Scientist: The target is the translesion error-prone DNA polymerase V autoproteolytic subunit from Hymenobacter, or one domain of it: MLASLHDFISASCLPTREVPLFGCLIPAGFPSPADDHLDPAFDLTRFLFRNPASTFLARVSGDSMTGAGIHPGDLVAVDRALQPGHGSIVVAVVEGEHTIKRLQLRAGQPWLVAENSRYPPLPVSAEAGLLVWGVVTHVIHSLGGTPVFGMK

The starting design is a 64-residue minibinder: SLLKKEILRFMEKLDAILSRFFDSNSIKIEFPDKTIYFSIKDGYYFLIIKDGDKILEAILPKQN

Where does it sit?

Colleague: Its helix lies against a hydrophobic target surface that includes Leu44, Leu48, Leu75 and Ile140. Its first strand makes backbone hydrogen bonds with the target from Val139 to Gly144. All structures and binding effects here are model predictions, with nothing measured.

Scientist: What does p.Glu6Trp + p.Phe46Trp do?

Colleague: The predicted effect is neutral, so the starting design remains the parent, our running best. In the helix, Trp6 removes a negative charge near target Asp43, but loses the contact with target Phe42 and only grazes Leu44. In the third strand, Trp46 gives up target Phe149.

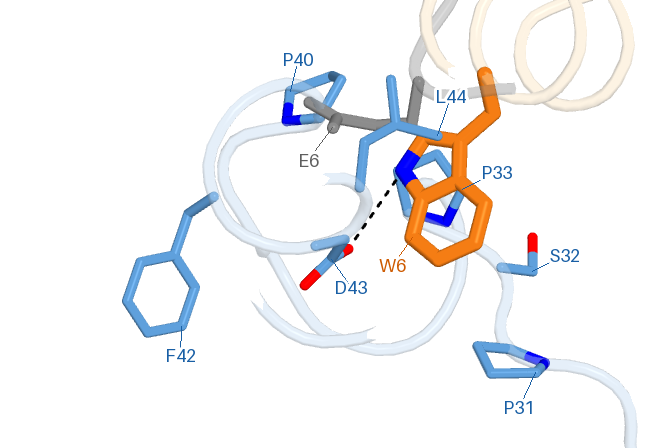
Binder p.Glu6Trp near target Phe42, Asp43 and Leu44, with the old side chain gray, the new one orange and target residues blue. Only one of the repeated predictions is pictured each time, with dashes for its possible hydrogen bonds; the discussion ignores those that don't recur across predictions.

Scientist: And p.Asn25Val + p.Lys28Leu?

Colleague: That is a large predicted loss, with no reliable placement of the binder. In the parent, loop residue Asn25 and first-strand Lys28 make backbone hydrogen bonds with target Gly144 and His141. Valine may suit the loop's shape poorly, but either substitution could be responsible.

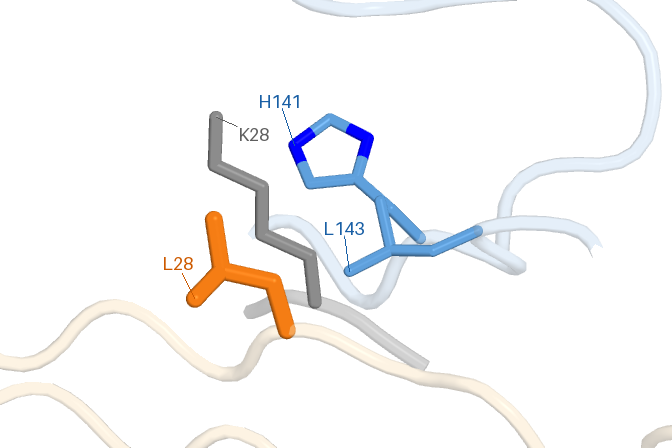
Binder p.Lys28Leu beside target His141 and Leu143.

Scientist: How about p.Phe31Tyr + p.Ala58Ile?

Colleague: It scores level with the parent, which stays. Tyr31, in the first strand, keeps target Leu48 and His138 and hydrogen-bonds to the backbone of Phe47 and Leu48. Fourth-strand Ile58 reaches target Phe30. Lost contacts elsewhere, including binder Lys13's hydrogen bond to target Thr16, may offset these additions.

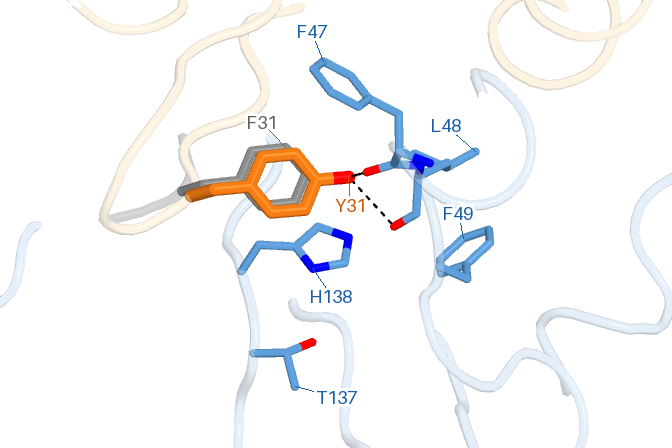
Binder p.Phe31Tyr near target Phe47, Leu48 and His138.

Scientist: What happens with p.Phe22Leu + p.Glu30Lys?

Colleague: It is expected to be a much weaker binder, and its position is uncertain. The parent's Phe22, just past the helix, rests against target Leu75, Ile140 and Ser142, a space leucine may underfill. Binder Glu30 pairs its backbone with target Val139 and touches His141, so the charge reversal could also matter.

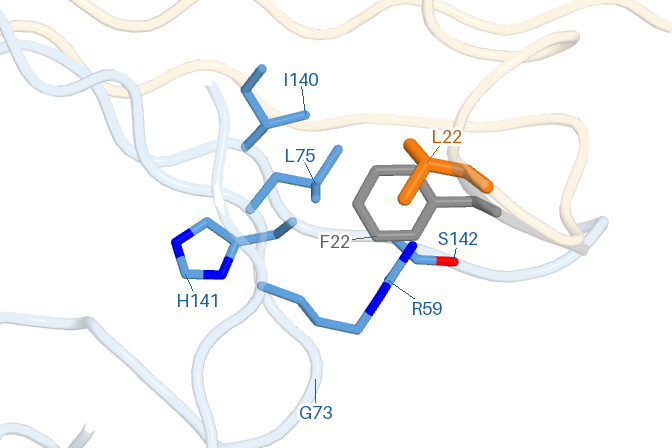
Binder p.Phe22Leu among target Leu75, Ile140 and Ser142.

Scientist: And p.Lys13Tyr + p.Phe46Gln?

Colleague: This variant scores above the parent and replaces it. Helix residue Lys13 touched target Leu14 and Thr45 and hydrogen-bonded to Thr16. Tyr13 loses that bond but touches all three, plus Pro15, Leu48 and Phe49, while Gln46 retains target Phe149. The ring plausibly covers this nonpolar patch better, though neither substitution is isolated. The binder also shifts, and its Glu12 forms a salt bridge with target Arg17.

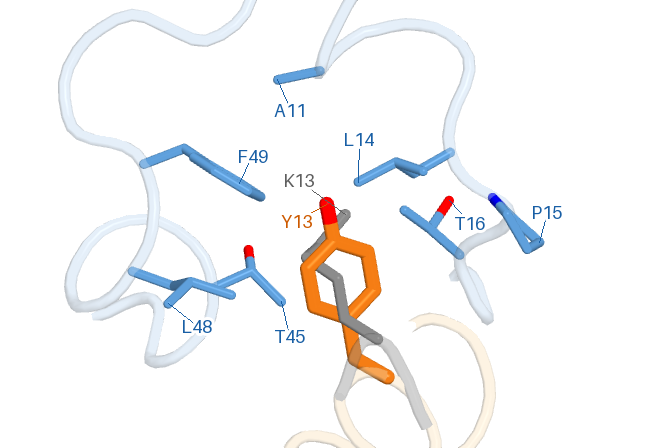
Binder p.Lys13Tyr near target Pro15, Thr45, Leu48 and Phe49.

Scientist: What about p.Ile27Tyr + p.Ile49Leu?

Colleague: The predicted effect is positive, and both carry forward. First-strand Ile27 lay against target Ile140 and His141, whereas Tyr27 only brushes His141 through Leu143. Third-strand Leu49 exchanges target Phe47 for a glancing touch on Leu44. These thinner contacts don't explain the gain, although the binder moves and its Leu18 now meets target Ile140.

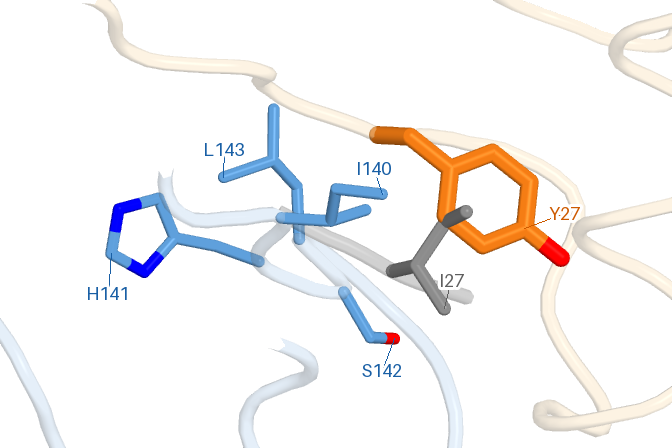
Binder p.Ile27Tyr alongside target Ile140, His141, Ser142 and Leu143.

Scientist: How does p.Glu6Tyr + p.Glu30Thr fare?

Colleague: It is predicted to stabilize the complex and becomes the parent. As the binder shifts again, Tyr6 settles against target Leu44, which Glu6 only skimmed. Thr30 loses a hydrogen bond to target His141 but keeps the backbone pairing with Val139. Better cover for the leucine could help, as could threonine's preference for strands.

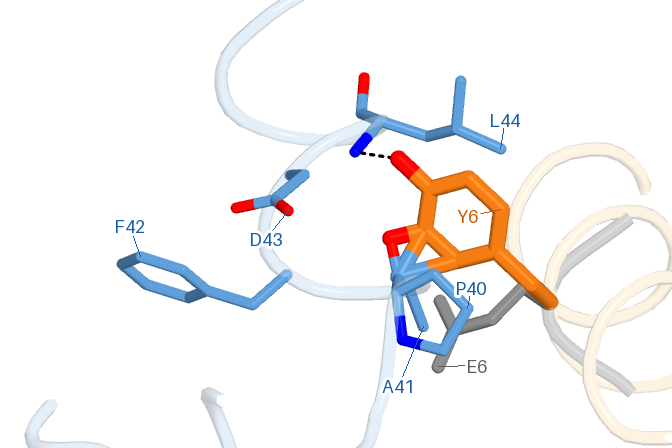
Binder p.Glu6Tyr near target Phe42 and Leu44, with the old binder laid onto the new pose.

Scientist: And p.Tyr6Phe + p.Arg9Lys?

Colleague: There is no real predicted gain or loss, so the parent stands. Phe6 keeps target Leu44 and adds Val19, Cys24, Pro27 and Phe47. Nearby in the helix, Lys9 reaches target Val19, where Arg9 had no lasting partner. The tyrosine hydroxyl seems dispensable, and extra contacts need not mean a better design.

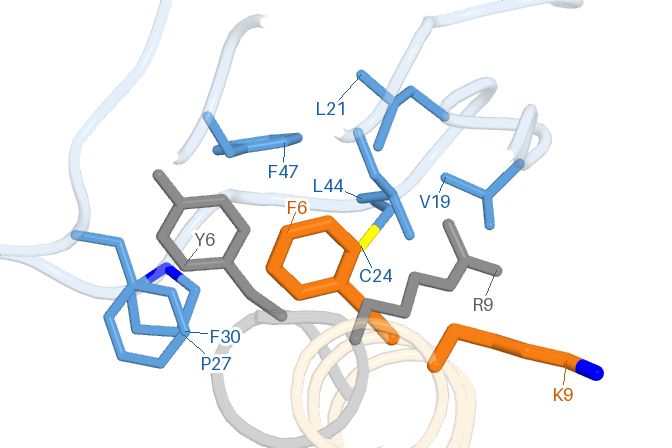
Binder p.Tyr6Phe + p.Arg9Lys near target Val19, Pro27, Leu44 and Phe47.

Scientist: What does p.Leu47Phe + p.Asp51Arg change?

Colleague: Predicted binding stays about the same, and neither is kept. Both sit in the third strand and had no persistent target contact. Binder Phe47 now meets target Phe30, while Arg51 still finds no partner, which suggests this strand is peripheral.

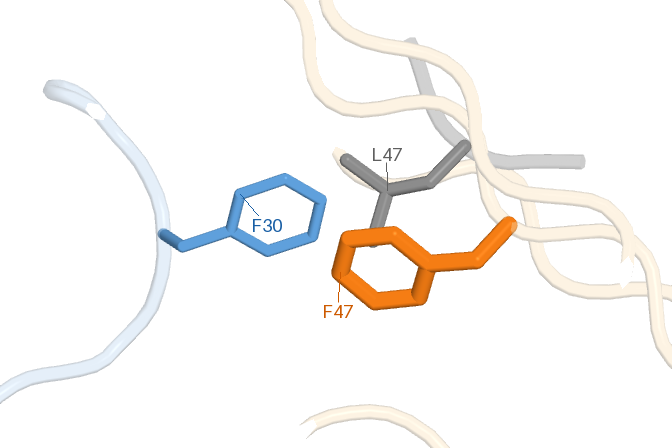
Binder p.Leu47Phe beside target Phe30.

Scientist: How about p.Tyr6Leu + p.Lys28Phe?

Colleague: This one scores below the parent. Leu6 loses target Leu44 and only grazes Phe42. Phe28 preserves lysine's backbone bond with target His141 and its contact with Leu143. The contacts point toward the missing ring at binder position 6, but losing lysine's charge may count too.

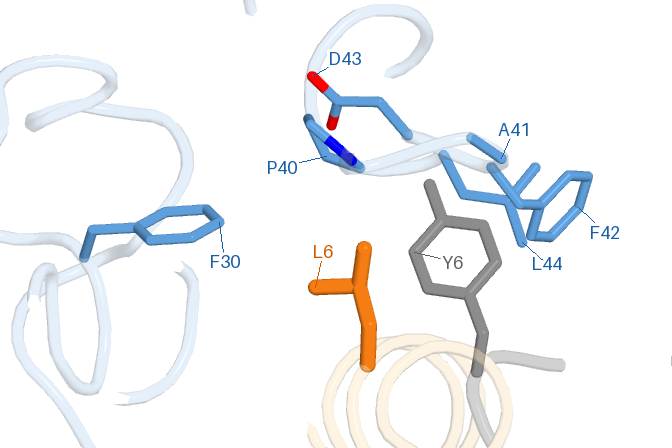
Binder p.Tyr6Leu near target Phe42 and Leu44.

Scientist: And p.Phe10Tyr + p.Ser24Lys?

Colleague: It is expected to be a weaker binder. Helix residue Phe10 sat against target Leu44, which Tyr10 only brushes. In the loop, Lys24 touches target Ser142 but lacks Ser24's hydrogen bond to it. Either a hydroxyl in nonpolar surroundings or that missing bond could account for the loss.

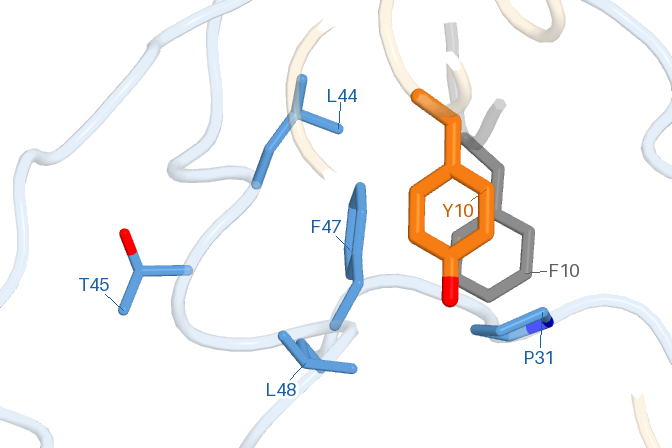
Binder p.Phe10Tyr near target Pro31, Leu44 and Phe47.

Scientist: What about p.Arg9Ile + p.Tyr27Asp?

Colleague: The pair is predicted to destabilize the complex severely, leaving no dependable binding arrangement. The parent's Arg9 has no regular partner, and Tyr27 only skims target Ile140 through Leu143, so lost contacts explain little. Aspartate is a poor strand former and may bring charge too near target Ile140, though Ile9 cannot be excluded.

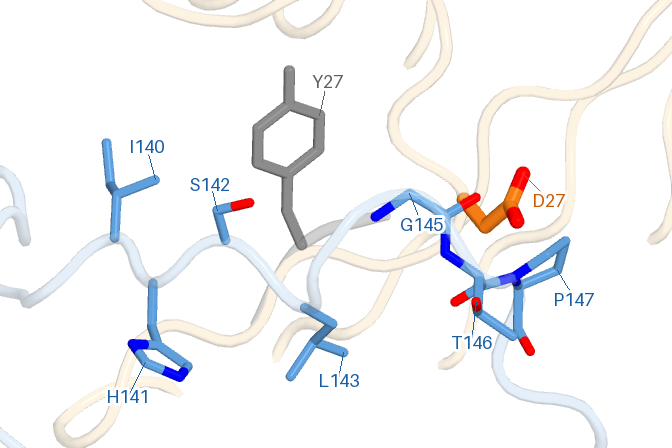
Binder p.Tyr27Asp by target Ile140 through Leu143, with the variant laid onto the earlier design's pose.

Scientist: And p.Tyr13Phe + p.Ile17Gln?

Colleague: The predicted effect is strongly negative. Phe13 keeps target Arg17 and Leu48, trading Thr45 for Leu44. One helical turn along, Ile17 lay against target Leu14 and Pro15, while Gln17 just grazes Pro15. A polar amide probably suits that hydrophobic spot poorly, although losing Tyr13's hydroxyl may contribute.

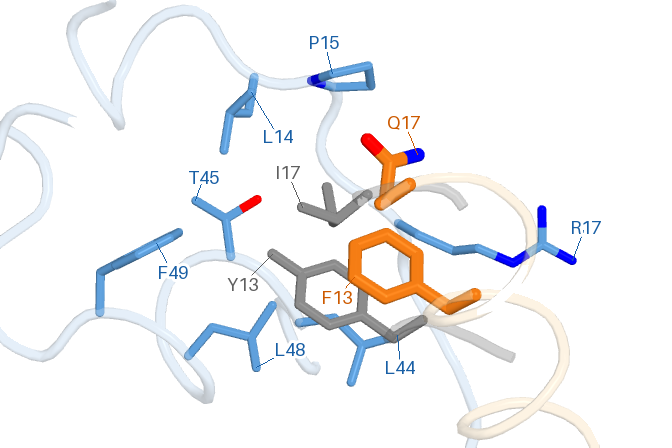
Binder p.Tyr13Phe + p.Ile17Gln near target Leu14, Pro15, Arg17 and Leu48.

Scientist: How does p.Tyr6Glu + p.Lys28Glu compare?

Colleague: It scores below the parent. Glu6 loses target Leu44, while Glu28 keeps the backbone bond to target His141 and still touches Leu143. The binder shifts, and its Tyr13 leaves target Arg17 and Thr45. This again fits a role for a ring at position 6, but again Lys28 changes with it.

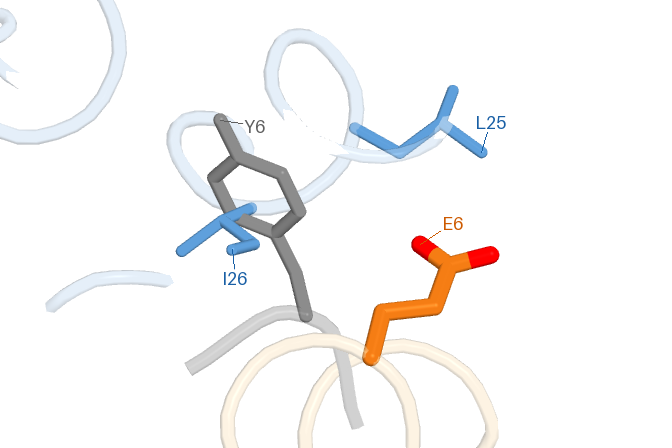
Binder p.Tyr6Glu with target Leu25 and Ile26, the old binder laid onto the new pose.

Scientist: What happens with p.Ser26Ala + p.Phe31Val?

Colleague: That gives a predicted loss. In the first strand, Ala26 retains the backbone bond with target Leu143 and adds a contact with it, and Val31 still touches target His138. The contacts don't explain the result, though valine may fill less space than the ring did.

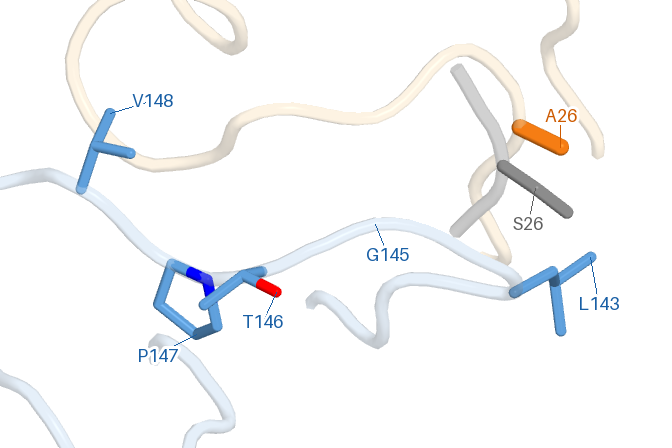
Binder p.Ser26Ala near target Leu143 and Gly145.

Scientist: And p.Lys34Glu + p.Tyr37Asp?

Colleague: The variant scores far below the parent. In the second strand, previously unengaged position 34 gains a salt bridge with target Arg46, while Asp37 loses tyrosine's faint touch on target Leu143. The binder shifts, separating its Tyr13 from target Thr45 and its Leu14 from target Leu48. Aspartate may unsettle the binder's sheet, and the salt bridge does not rescue the pair.

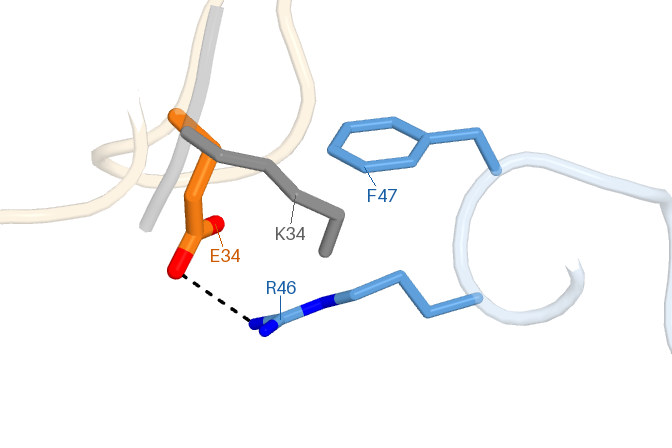
Binder p.Lys34Glu near target Arg46 and Phe47, with the old binder laid onto the new pose.

Scientist: What about p.Arg9Lys + p.Gln46His?

Colleague: The predicted effect is negligible, and the parent stays. Lys9 reaches target Val19 and His46 meets target Phe149, where neither old side chain had a lasting partner. These contacts appear to add little.

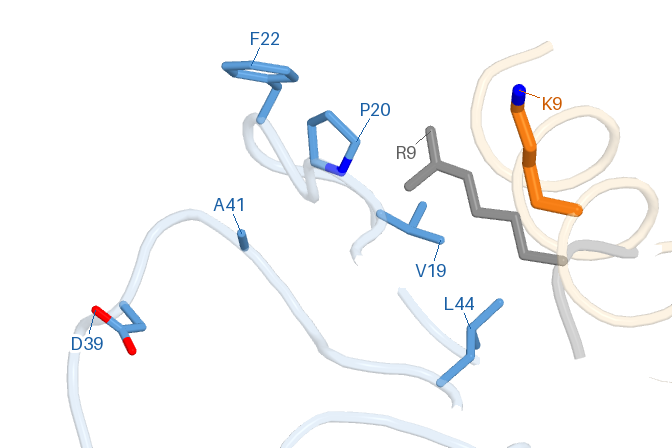
Binder p.Arg9Lys near target Val19 and Pro20.

Scientist: Which design is best overall?

Colleague: The one carrying p.Glu6Tyr + p.Lys13Tyr + p.Ile27Tyr + p.Glu30Thr + p.Phe46Gln + p.Ile49Leu. It is expected to be a much stronger binder than the start, with a confidently predicted interface. Its sequence is: SLLKKYILRFMEYLDAILSRFFDSNSYKITFPDKTIYFSIKDGYYQLILKDGDKILEAILPKQN

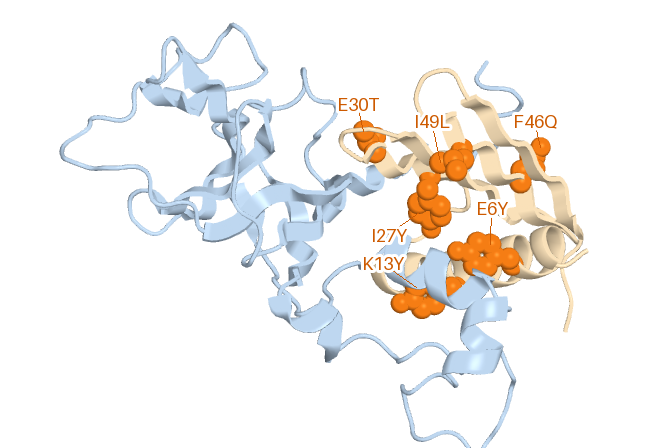
The final complex, with the target pale blue, the binder pale orange and side chains that differ from the start as orange spheres.

Scientist: So what does this target want?

Colleague: The predictions favor a hydrophobic, aromatic-rich helix face. Binder Tyr6 and Phe10 cover target Leu44, with phenylalanine also tolerated at 6. Binder Tyr13 and Leu14 meet target Leu48, and binder Ile17 lies against target Leu14 and Pro15. Further along, binder Leu18, Phe21 and Phe22 together cover target Leu57, Leu75 and Ile140.

They also favor an intact edge strand, with binder Ser26, Lys28 and Thr30 pairing through their backbones with target Leu143, His141 and Val139. Binder Ser24 hydrogen-bonds to target Ser142, Ile29 meets target Ile140, and a ring at 31 rests against target His138.

They caution against more polar residues at binder positions 10 and 17, smaller ones at 22 and 31, aspartate at 27 or 37, and replacing Lys28. Since every substitution comes paired with another, these are inferences about individual positions. Extra peripheral contacts bring little predicted benefit, so preserving the hydrophobic face and strand pairing comes first.